# Nudging a minibinder across the surface of a DUF559 protein

The target is a bacterial DUF559 domain-containing protein, and the sequence here may be a single domain of it.

Target sequence: MTELNDSDFHLPYNPALVPRAKELRKSMTHAERKIWHGYLRTFKFRVLRQRPIDHFIVDFYCSSLKLVIEIDGDSHFTDEGQAHDEERTQRLESYGLSIVRFTNQQVLQEF

Starting design, a 63-residue minibinder: QSQPALLAAMIIPVLLRFAERYAEEPAPDAEEWFRPLSELIADDPEHQRRAEKLLRRVRRKRQ

The predicted pose of the binder on its target:
């Protein structure tokens, strides 16, 4: 087994992602900042930003609900990009997680 | 204290489908997971009854 670190919540992650996760927290997109400061920072259950899981970094993670929240950018999806999104979802679901994705516009219009 | 409409419209249905998965194939910590779900849907008696029914199924499969 690859030496992934396991936290108290039994979600392994590649520790090499930690520096990148720290950088992403400093450079959140406008939509990510809006949902974080407008709602998720004070959410009833603790939400972590830019959390490494497996070989991915997820935008927001709530361990109590086993919930990943991701904000899709305005990037244009290719067939390659959509195949990667499906693989990402299947891997996260294999850890017992649920995934909810918002578009930037859903966030900017609602928060 | 109110939640944004987007949260309720998109997140709670996903969590309820996840609860149905637990009722079919419970993980060891499935029962503890229902507590935060119940808190999120506290003001919705229909969702609460659905979640309680699913939790009873989880408990039976653990027995």
């Amino acid at each position: 087994m690859t030496e992934l670190n396991d936290s108290d919540f039994h979600l392994p992650y590649n520790p090499a992602l930690v520096p990148r996760a720290k950088e992403l927290r400093k450079s959140m997109t406008h939509a990510e900042r809006k949902i974080w400061h407008g709602y998720l920072r004070t959410f009833k259950f603790r939400v972590l930003r830019q959390r490494p899981i497996d070989h991915f970094i997820v935008d927001f993670y709530c361990s109590s609900l086993k919930l990943v929240i991701e904000i899709d950018g305005d990037s244009h999806f290719t067939d390659e990009g959509q195949a990667h999104d499906e693989e990402r979802t299947q891997r996260l679901e294999s850890y017992g997680l649920s995934i909810v994705r918002f578009t930037n516009q859903q966030v900017l219009q609602e928060f | 204290q109110s939640q944004p409409a987007l949260l309720a419209a998109m997140i709670i249905p996903v969590l309820l489908r996840f609860a149905e998965r637990y009722a079919e194939e419970p993980a060891p910590d499935a029962e503890e997971w229902f507590r935060p779900l119940s808190e999120l849907i506290a003001d919705d008696p229909e969702h609460q009854r659905r979640a309680e029914k699913l939790l009873r199924r989880v408990r039976r499969k653990r027995q």

All structures and outcomes here are computed predictions, not measurements.

The binder meets the target with two helices. At the start of helix 1, its P4 and L7 lie against target Y39, and its L6 against target E110 and F111. Farther along, binder M10, V14, L15 and F18 cover the target's strands and their surroundings, including F102, V100, L65 and K66. On helix 2, binder W33 hydrogen-bonds to the backbone of target L65, while binder P36, E39 and L40 sit by the target loop carrying F43 and F45.

Each trial mutates the running best, which at first is the starting design. Mutations always refer to the binder.

## Trial 1

Problem. Binder L6 rests against target E110 and F111. What does L6Y do?

Solution. It gives a much poorer predicted binder, with no reliable placement on the target. The tyrosine may be too bulky or too polar for a spot that suits leucine.

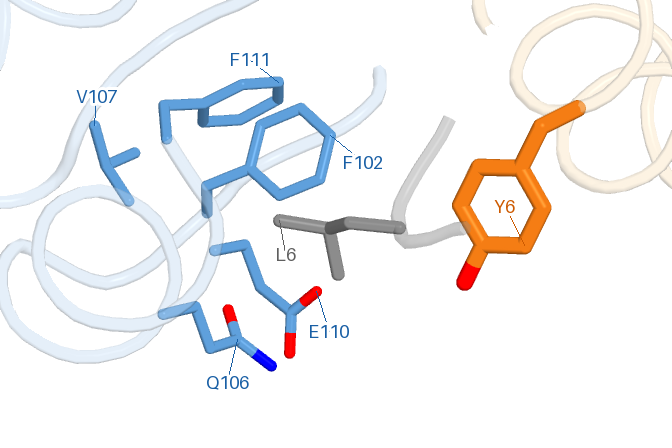
L6Y overlaid on the earlier pose near target E110 and F111, with the old side chain gray, the new one orange and target residues blue. These views use one predicted model apiece and draw its polar contacts as dashes; a bond that most other predictions lack is treated as absent in the text.

## Trial 2

Problem. Binder L7 touches target Y39, and binder W33 lies against target L65 and K66 while hydrogen-bonding to the L65 backbone. How does L7I/W33P fare?

Solution. The variant is a far poorer predicted binder, and its pose is uncertain. Proline cannot donate tryptophan's hydrogen bond and may distort helix 2, but the effects of the two mutations cannot be separated.

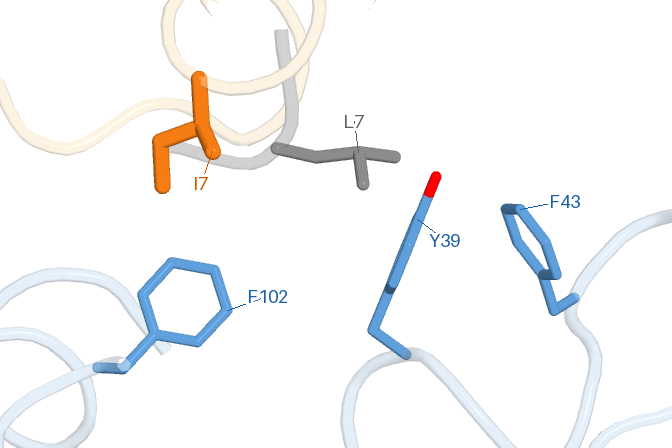
L7I overlaid on the earlier pose, with target Y39, F43 and F102.

## Trial 3

Problem. Binder L7 contacts target Y39, while binder I11 only grazes target L67, I69, V100 and F102. What follows from L7D/I11W?

Solution. A much poorer predicted binder results, without a dependable pose. Aspartate puts a charge into nonpolar surroundings, and tryptophan may crowd the strands. Either could be responsible.

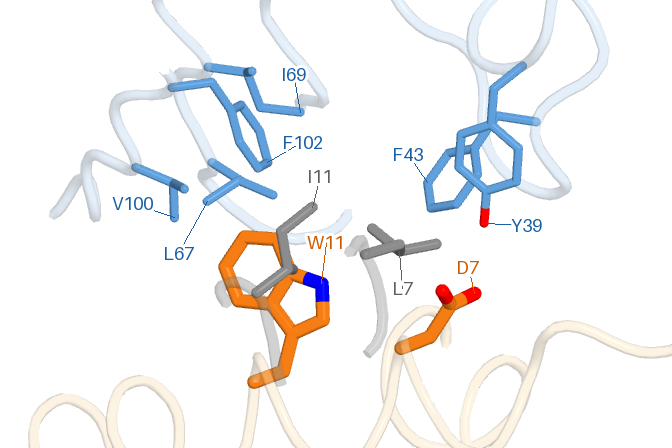
L7D/I11W overlaid on the earlier pose, with target Y39, L67, V100 and F102.

## Trial 4

Problem. Binder I11 sits loosely over target L67, I69, V100 and F102. What happens with I11Y alone?

Solution. This is a far poorer predicted binder, and it cannot be placed with confidence. Loose contact does not guarantee room for a ring, and this nonpolar patch probably offers the hydroxyl no partner.

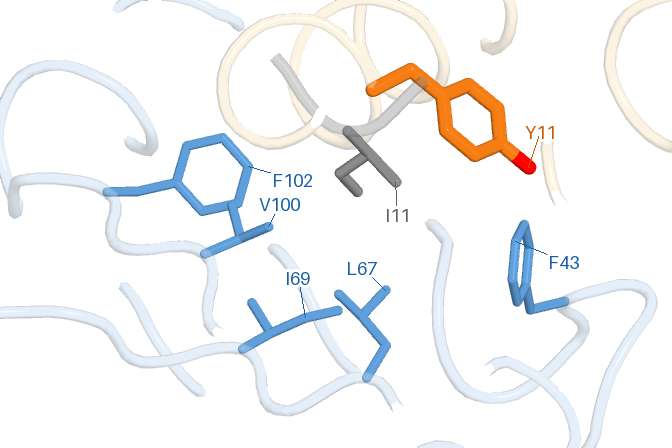
I11Y among target F43, L67, I69, V100 and F102.

## Trial 5

Problem. Binder M10 lies against target F102 and Q106. What is the effect of M10W?

Solution. The design becomes a much poorer predicted binder. With no trustworthy pose the cause is a guess, but tryptophan's rigid double ring may not fit where methionine does.

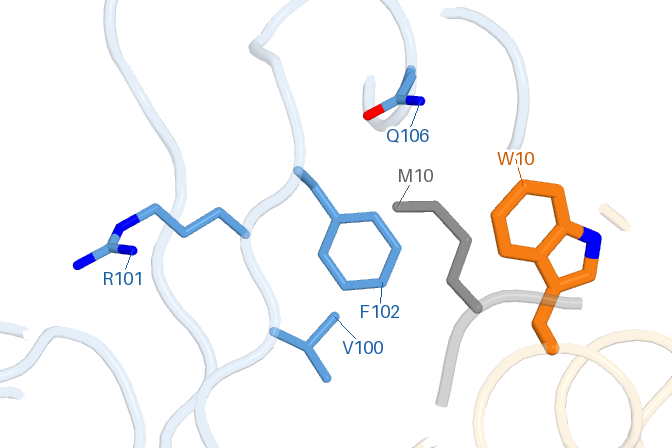
M10W overlaid on the earlier pose, with target V100, F102 and Q106.

## Trial 6

Problem. On helix 2, binder E39 touches target F45 and binder L40 touches target F43. How does E39H/L40I compare?

Solution. The pair makes a far poorer predicted binder with no settled pose. Both mutations change the shape facing the target's aromatic loop and may spoil the fit, though neither is tested alone.

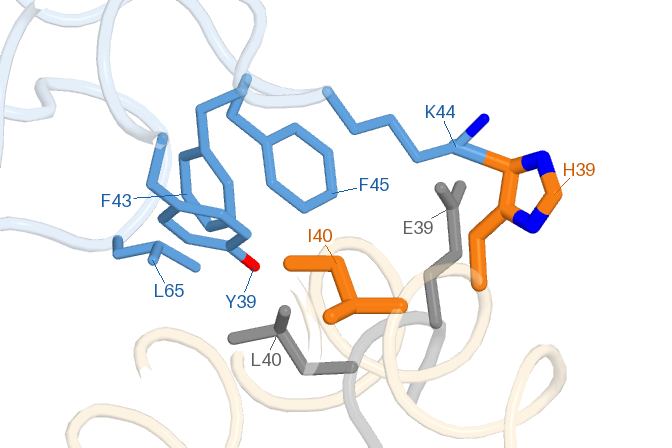
E39H/L40I beside target F43, K44 and F45.

## Trial 7

Problem. Binder L15 meets target L65. What comes of L15E?

Solution. It is a much poorer predicted binder, and its position on the target is unclear. Burying a carboxylate against leucine likely costs hydration with nothing gained in return.

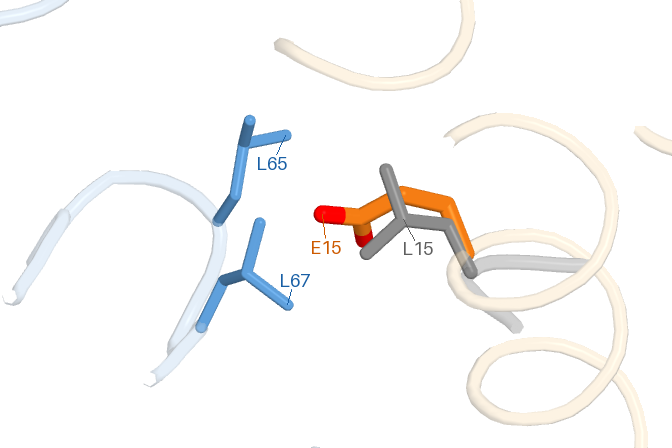
L15E overlaid on the earlier pose, with target L65 and L67.

## Trial 8

Problem. Binder L6 contacts target E110 and F111. How does L6Q turn out?

Solution. Glutamine gives a far poorer predicted binder that lacks a reliable pose. It shares a polar end with the tyrosine of trial 1, which suggests that leucine's nonpolar surface matters here. The starting design remains the running best.

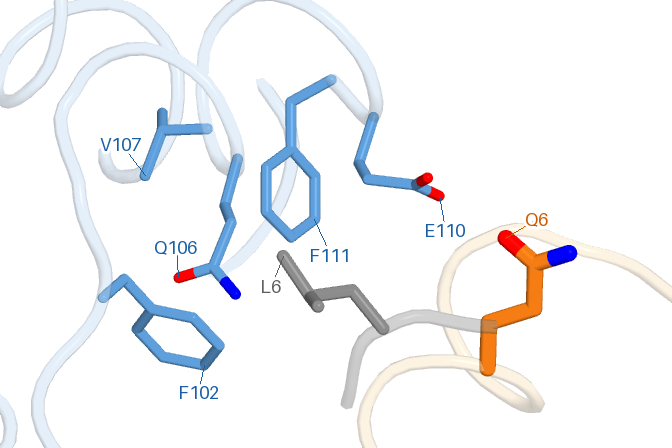
L6Q overlaid on the earlier pose, with target V107, E110 and F111.

## Trial 9

Problem. Binder P36, within helix 2, touches target F45, S64 and L65. What does P36S do?

Solution. The variant is a better predicted binder and becomes the running best. Serine keeps target F45 and S64 but leaves L65, and binder Y22 now lies against target K66. The helices may settle a little differently in this design, although the contacts do not clearly explain the gain.

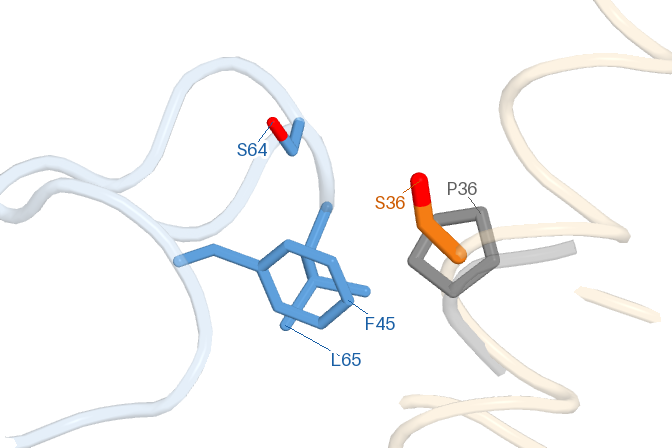
P36S beside target F45, S64 and L65.

## Trial 10

Problem. In the running best, binder M10 touches target F102, and binder F18 touches target K66 and G96. What follows from M10Y/F18R?

Solution. Together they give a better predicted binder, and both are carried forward. Binder Y10 lies against target F102 and Q106 and hydrogen-bonds to Q106 and E110. Binder R18 stays against target K66 and hydrogen-bonds to S98 and the G96 backbone.

Elsewhere, binder D29 comes into contact with target K66 as binder Y22 and W33 lose their packing there, and binder I11 loses target V100. The new hydrogen bonds plausibly outweigh those losses, but this trial cannot assign the credit to either mutation.

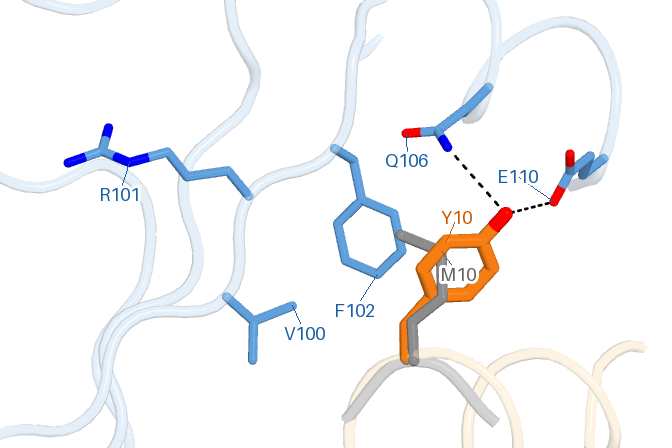
M10Y with target F102, Q106 and E110.

## Trial 11

Problem. Binder Y10 contacts target F102 and Q106, with hydrogen bonds to Q106 and E110. What happens with Y10I?

Solution. The result is about as good a predicted binder, so Y10 stays. Isoleucine keeps only target F102, while binder L7 gains target Y39 and binder I11 gains target V100 and F102. Either the tyrosine's hydrogen bonds add little, or the neighbouring packing makes up for them.

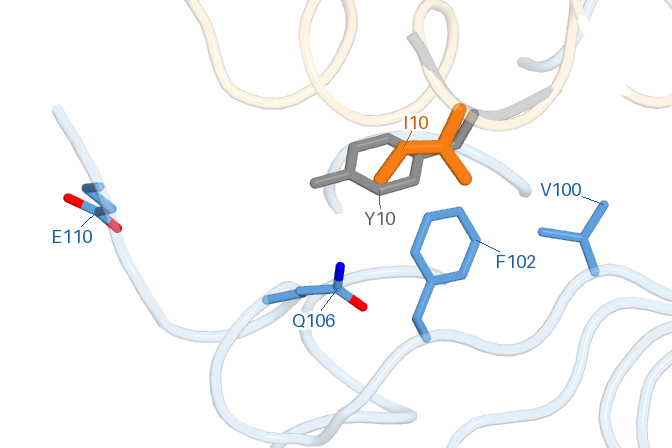
Y10I with target V100, F102, Q106 and E110.

## Trial 12

Problem. Binder Y10 reaches target F102, Q106 and E110, whereas binder E32 has no lasting target contact. How does Y10M/E32D fare?

Solution. As a predicted binder it is essentially unchanged, and neither mutation is kept. Methionine touches target F102 and Q106 without hydrogen bonds, and binder D32 stays out of steady contact. Binder P4 gains target Y39, E110 and F111, while binder L6 loses F111.

That methionine can return without evident cost hints that R18 supplies much of the gain in trial 10, although E32D clouds the comparison.

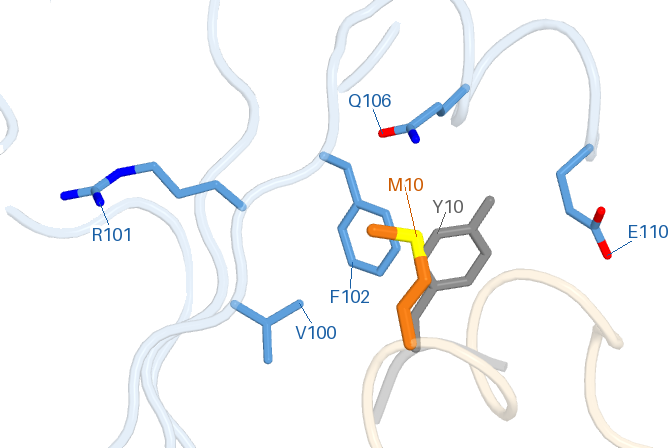
Y10M with target F102, Q106 and E110.

## Trial 13

Problem. In the running best, binder L7 only brushes target Y39 and F43. What is the effect of L7Y?

Solution. Tyrosine makes a better predicted binder, the new running best. Its ring lies against target I35, Y39, F102 and F111. Binder P4 also gains target Y39, while binder Y10 loses its hydrogen bond to target E110. The larger side chain probably fills an aromatic-lined space that leucine leaves partly empty.

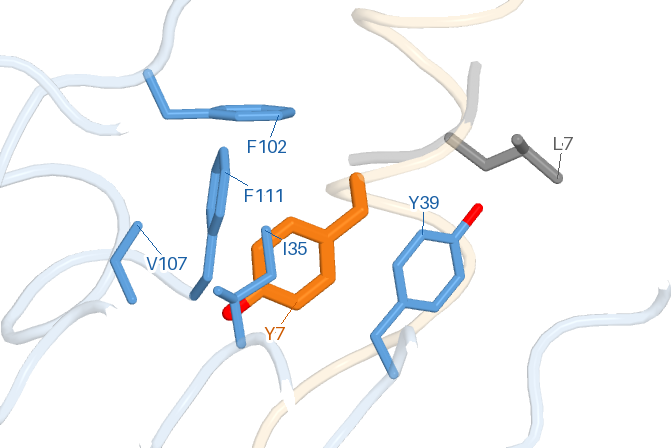
L7Y with target I35, Y39, F102 and F111, the old binder overlaid on the new pose.

## Trial 14

Problem. Binder L15 still rests on target L65. What does L15D do in this design?

Solution. It yields a far poorer predicted binder and is dropped. Aspartate scarcely reaches target L65, and the start of helix 1 rearranges. Binder Y7 loses target I35 and F102, and binder P4 loses target Y39. Binder Q3 and L6 pick up that tyrosine, with L6 also meeting target F102. As with L15E, a charge seems ill suited to this nonpolar spot.

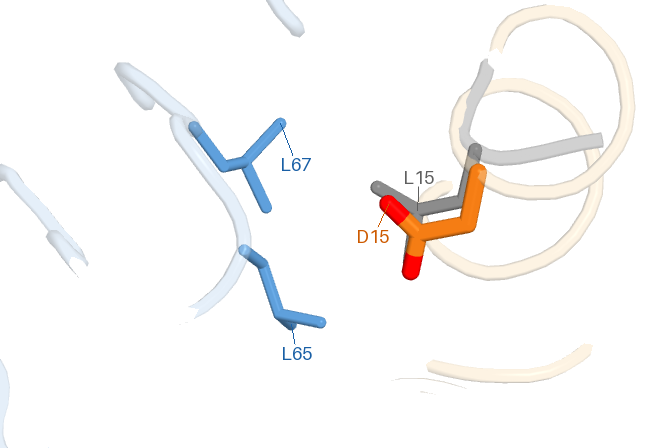
L15D beside target L65 and L67.

## Trial 15

Problem. Binder I11 now lies against target Y39, V100 and F102. How does I11L compare?

Solution. The two are comparable predicted binders, and I11 is retained. Leucine keeps those contacts and adds target F43, L67 and I69, while binder Q3 gains target F111. Both isomers probably cover the patch adequately, so touching more residues brings no clear benefit.

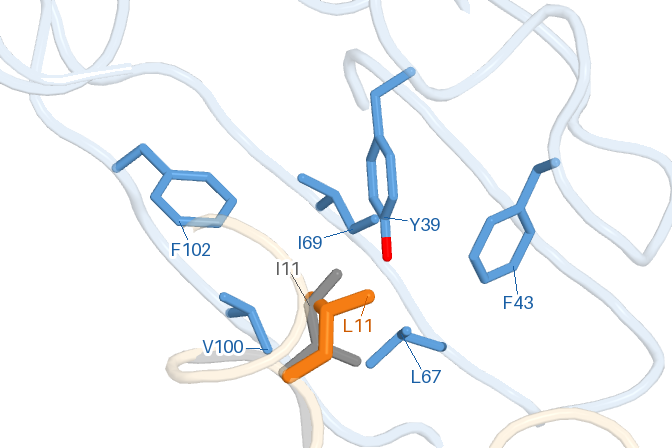
I11L among target Y39, F43, L67, I69, V100 and F102.

## Trial 16

Problem. Binder S36 touches target F45 and S64. What comes of S36L?

Solution. The variant is neither a better nor a poorer predicted binder to any clear degree, so serine stays. Leucine meets the same partners, and binder Y7 loses target F111. The added bulk apparently finds nothing useful to fill.

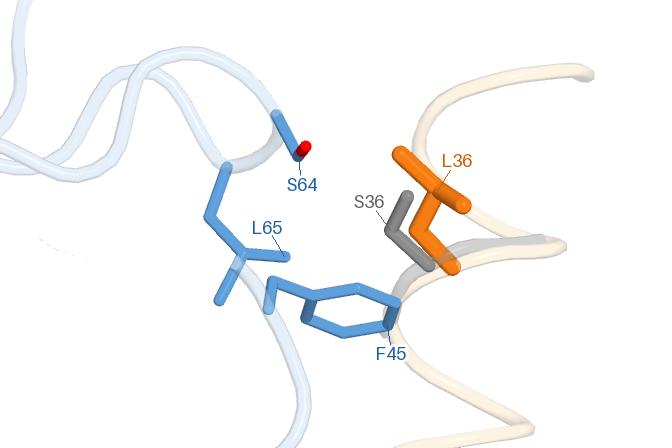
S36L beside target F45, S64 and L65.

## Trial 17

Problem. Binder S36, against target F45 and S64, occupies the starting proline's place. What does the reversal S36P do?

Solution. It leaves an about equally good predicted binder, and the running best stands. Proline adds target L65 again, and binder W33 regains target K66. Serine's advantage in trial 9 therefore seems to depend on the rest of the design.

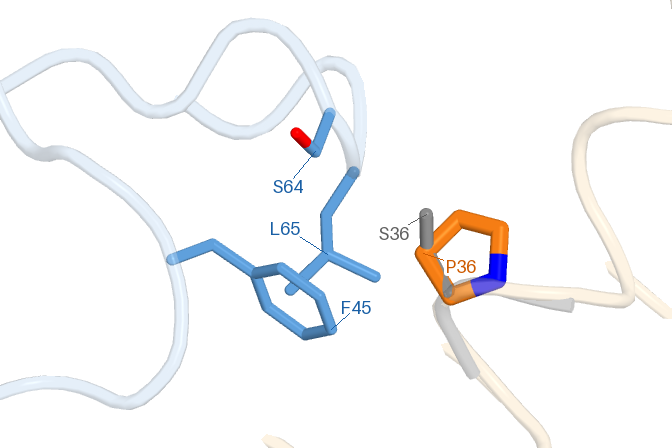
S36P beside target F45, S64 and L65.

## Trial 18

Problem. Binder L37 makes only glancing contact with target L65. How does L37I turn out?

Solution. It is much the same as a predicted binder and is not adopted. Isoleucine also just skims target L65, so this conservative swap probably alters little at the interface.

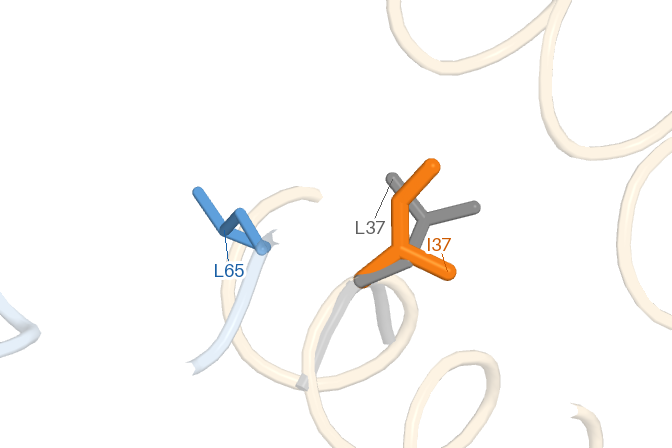
L37I near target L65.

## Trial 19

Problem. Binder R60, on helix 3, has no persistent contact with the target. What follows from R60E?

Solution. Reversing the charge gives a similar predicted binder, and R60 stays. Glutamate makes no steady contact either, and the position is probably too remote to matter.

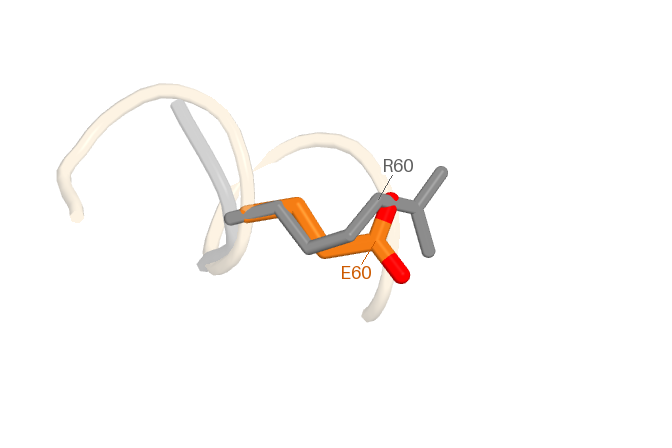
R60E, with no target residue near enough to be drawn.

## The final design

The best design overall comes from trial 13 and carries L7Y/M10Y/F18R/P36S. It is a far better predicted binder than the start, with a confidently modelled interface.

Final sequence: QSQPALYAAYIIPVLLRRAERYAEEPAPDAEEWFRSLSELIADDPEHQRRAEKLLRRVRRKRQ

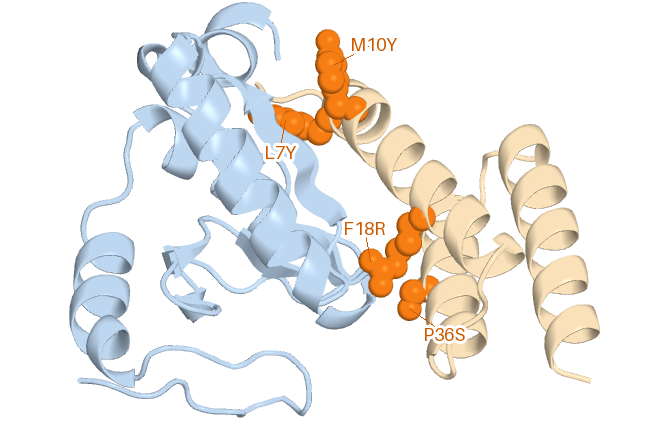
The whole final complex, with the target pale blue, the binder pale orange and the side chains changed from the start as orange spheres.

## What this target wants from a binder

The predictions favor a largely nonpolar face on helix 1. Binder position 7 does best with tyrosine, set among target I35, Y39, F102 and F111. Position 11 takes isoleucine or leucine over target V100 and F102, beside binder V14. Leucine is favored at binder positions 6 and 15, against target F111 and L65 respectively. Position 10 accepts methionine, isoleucine or tyrosine, all touching target F102. In the final model its tyrosine lies against target F102 and F111 without the earlier hydrogen bonds.

Polar contacts border this face. Binder R18 hydrogen-bonds to target S98 and the G96 backbone, binder D29 forms a salt bridge with target K66, and binder W33 hydrogen-bonds to the target L65 backbone, though none is tested alone. Binder E39 and L40 are worth keeping against the target loop from F43 to F45. Position 36 tolerates serine, leucine or proline in the final design, and the mutations tried at 37 and 60 matter little.

The predictions disfavor acidic residues at binder position 15, tyrosine or glutamine at 6, tryptophan at 10 and tyrosine at 11, along with the pairs L7I/W33P, L7D/I11W and E39H/L40I.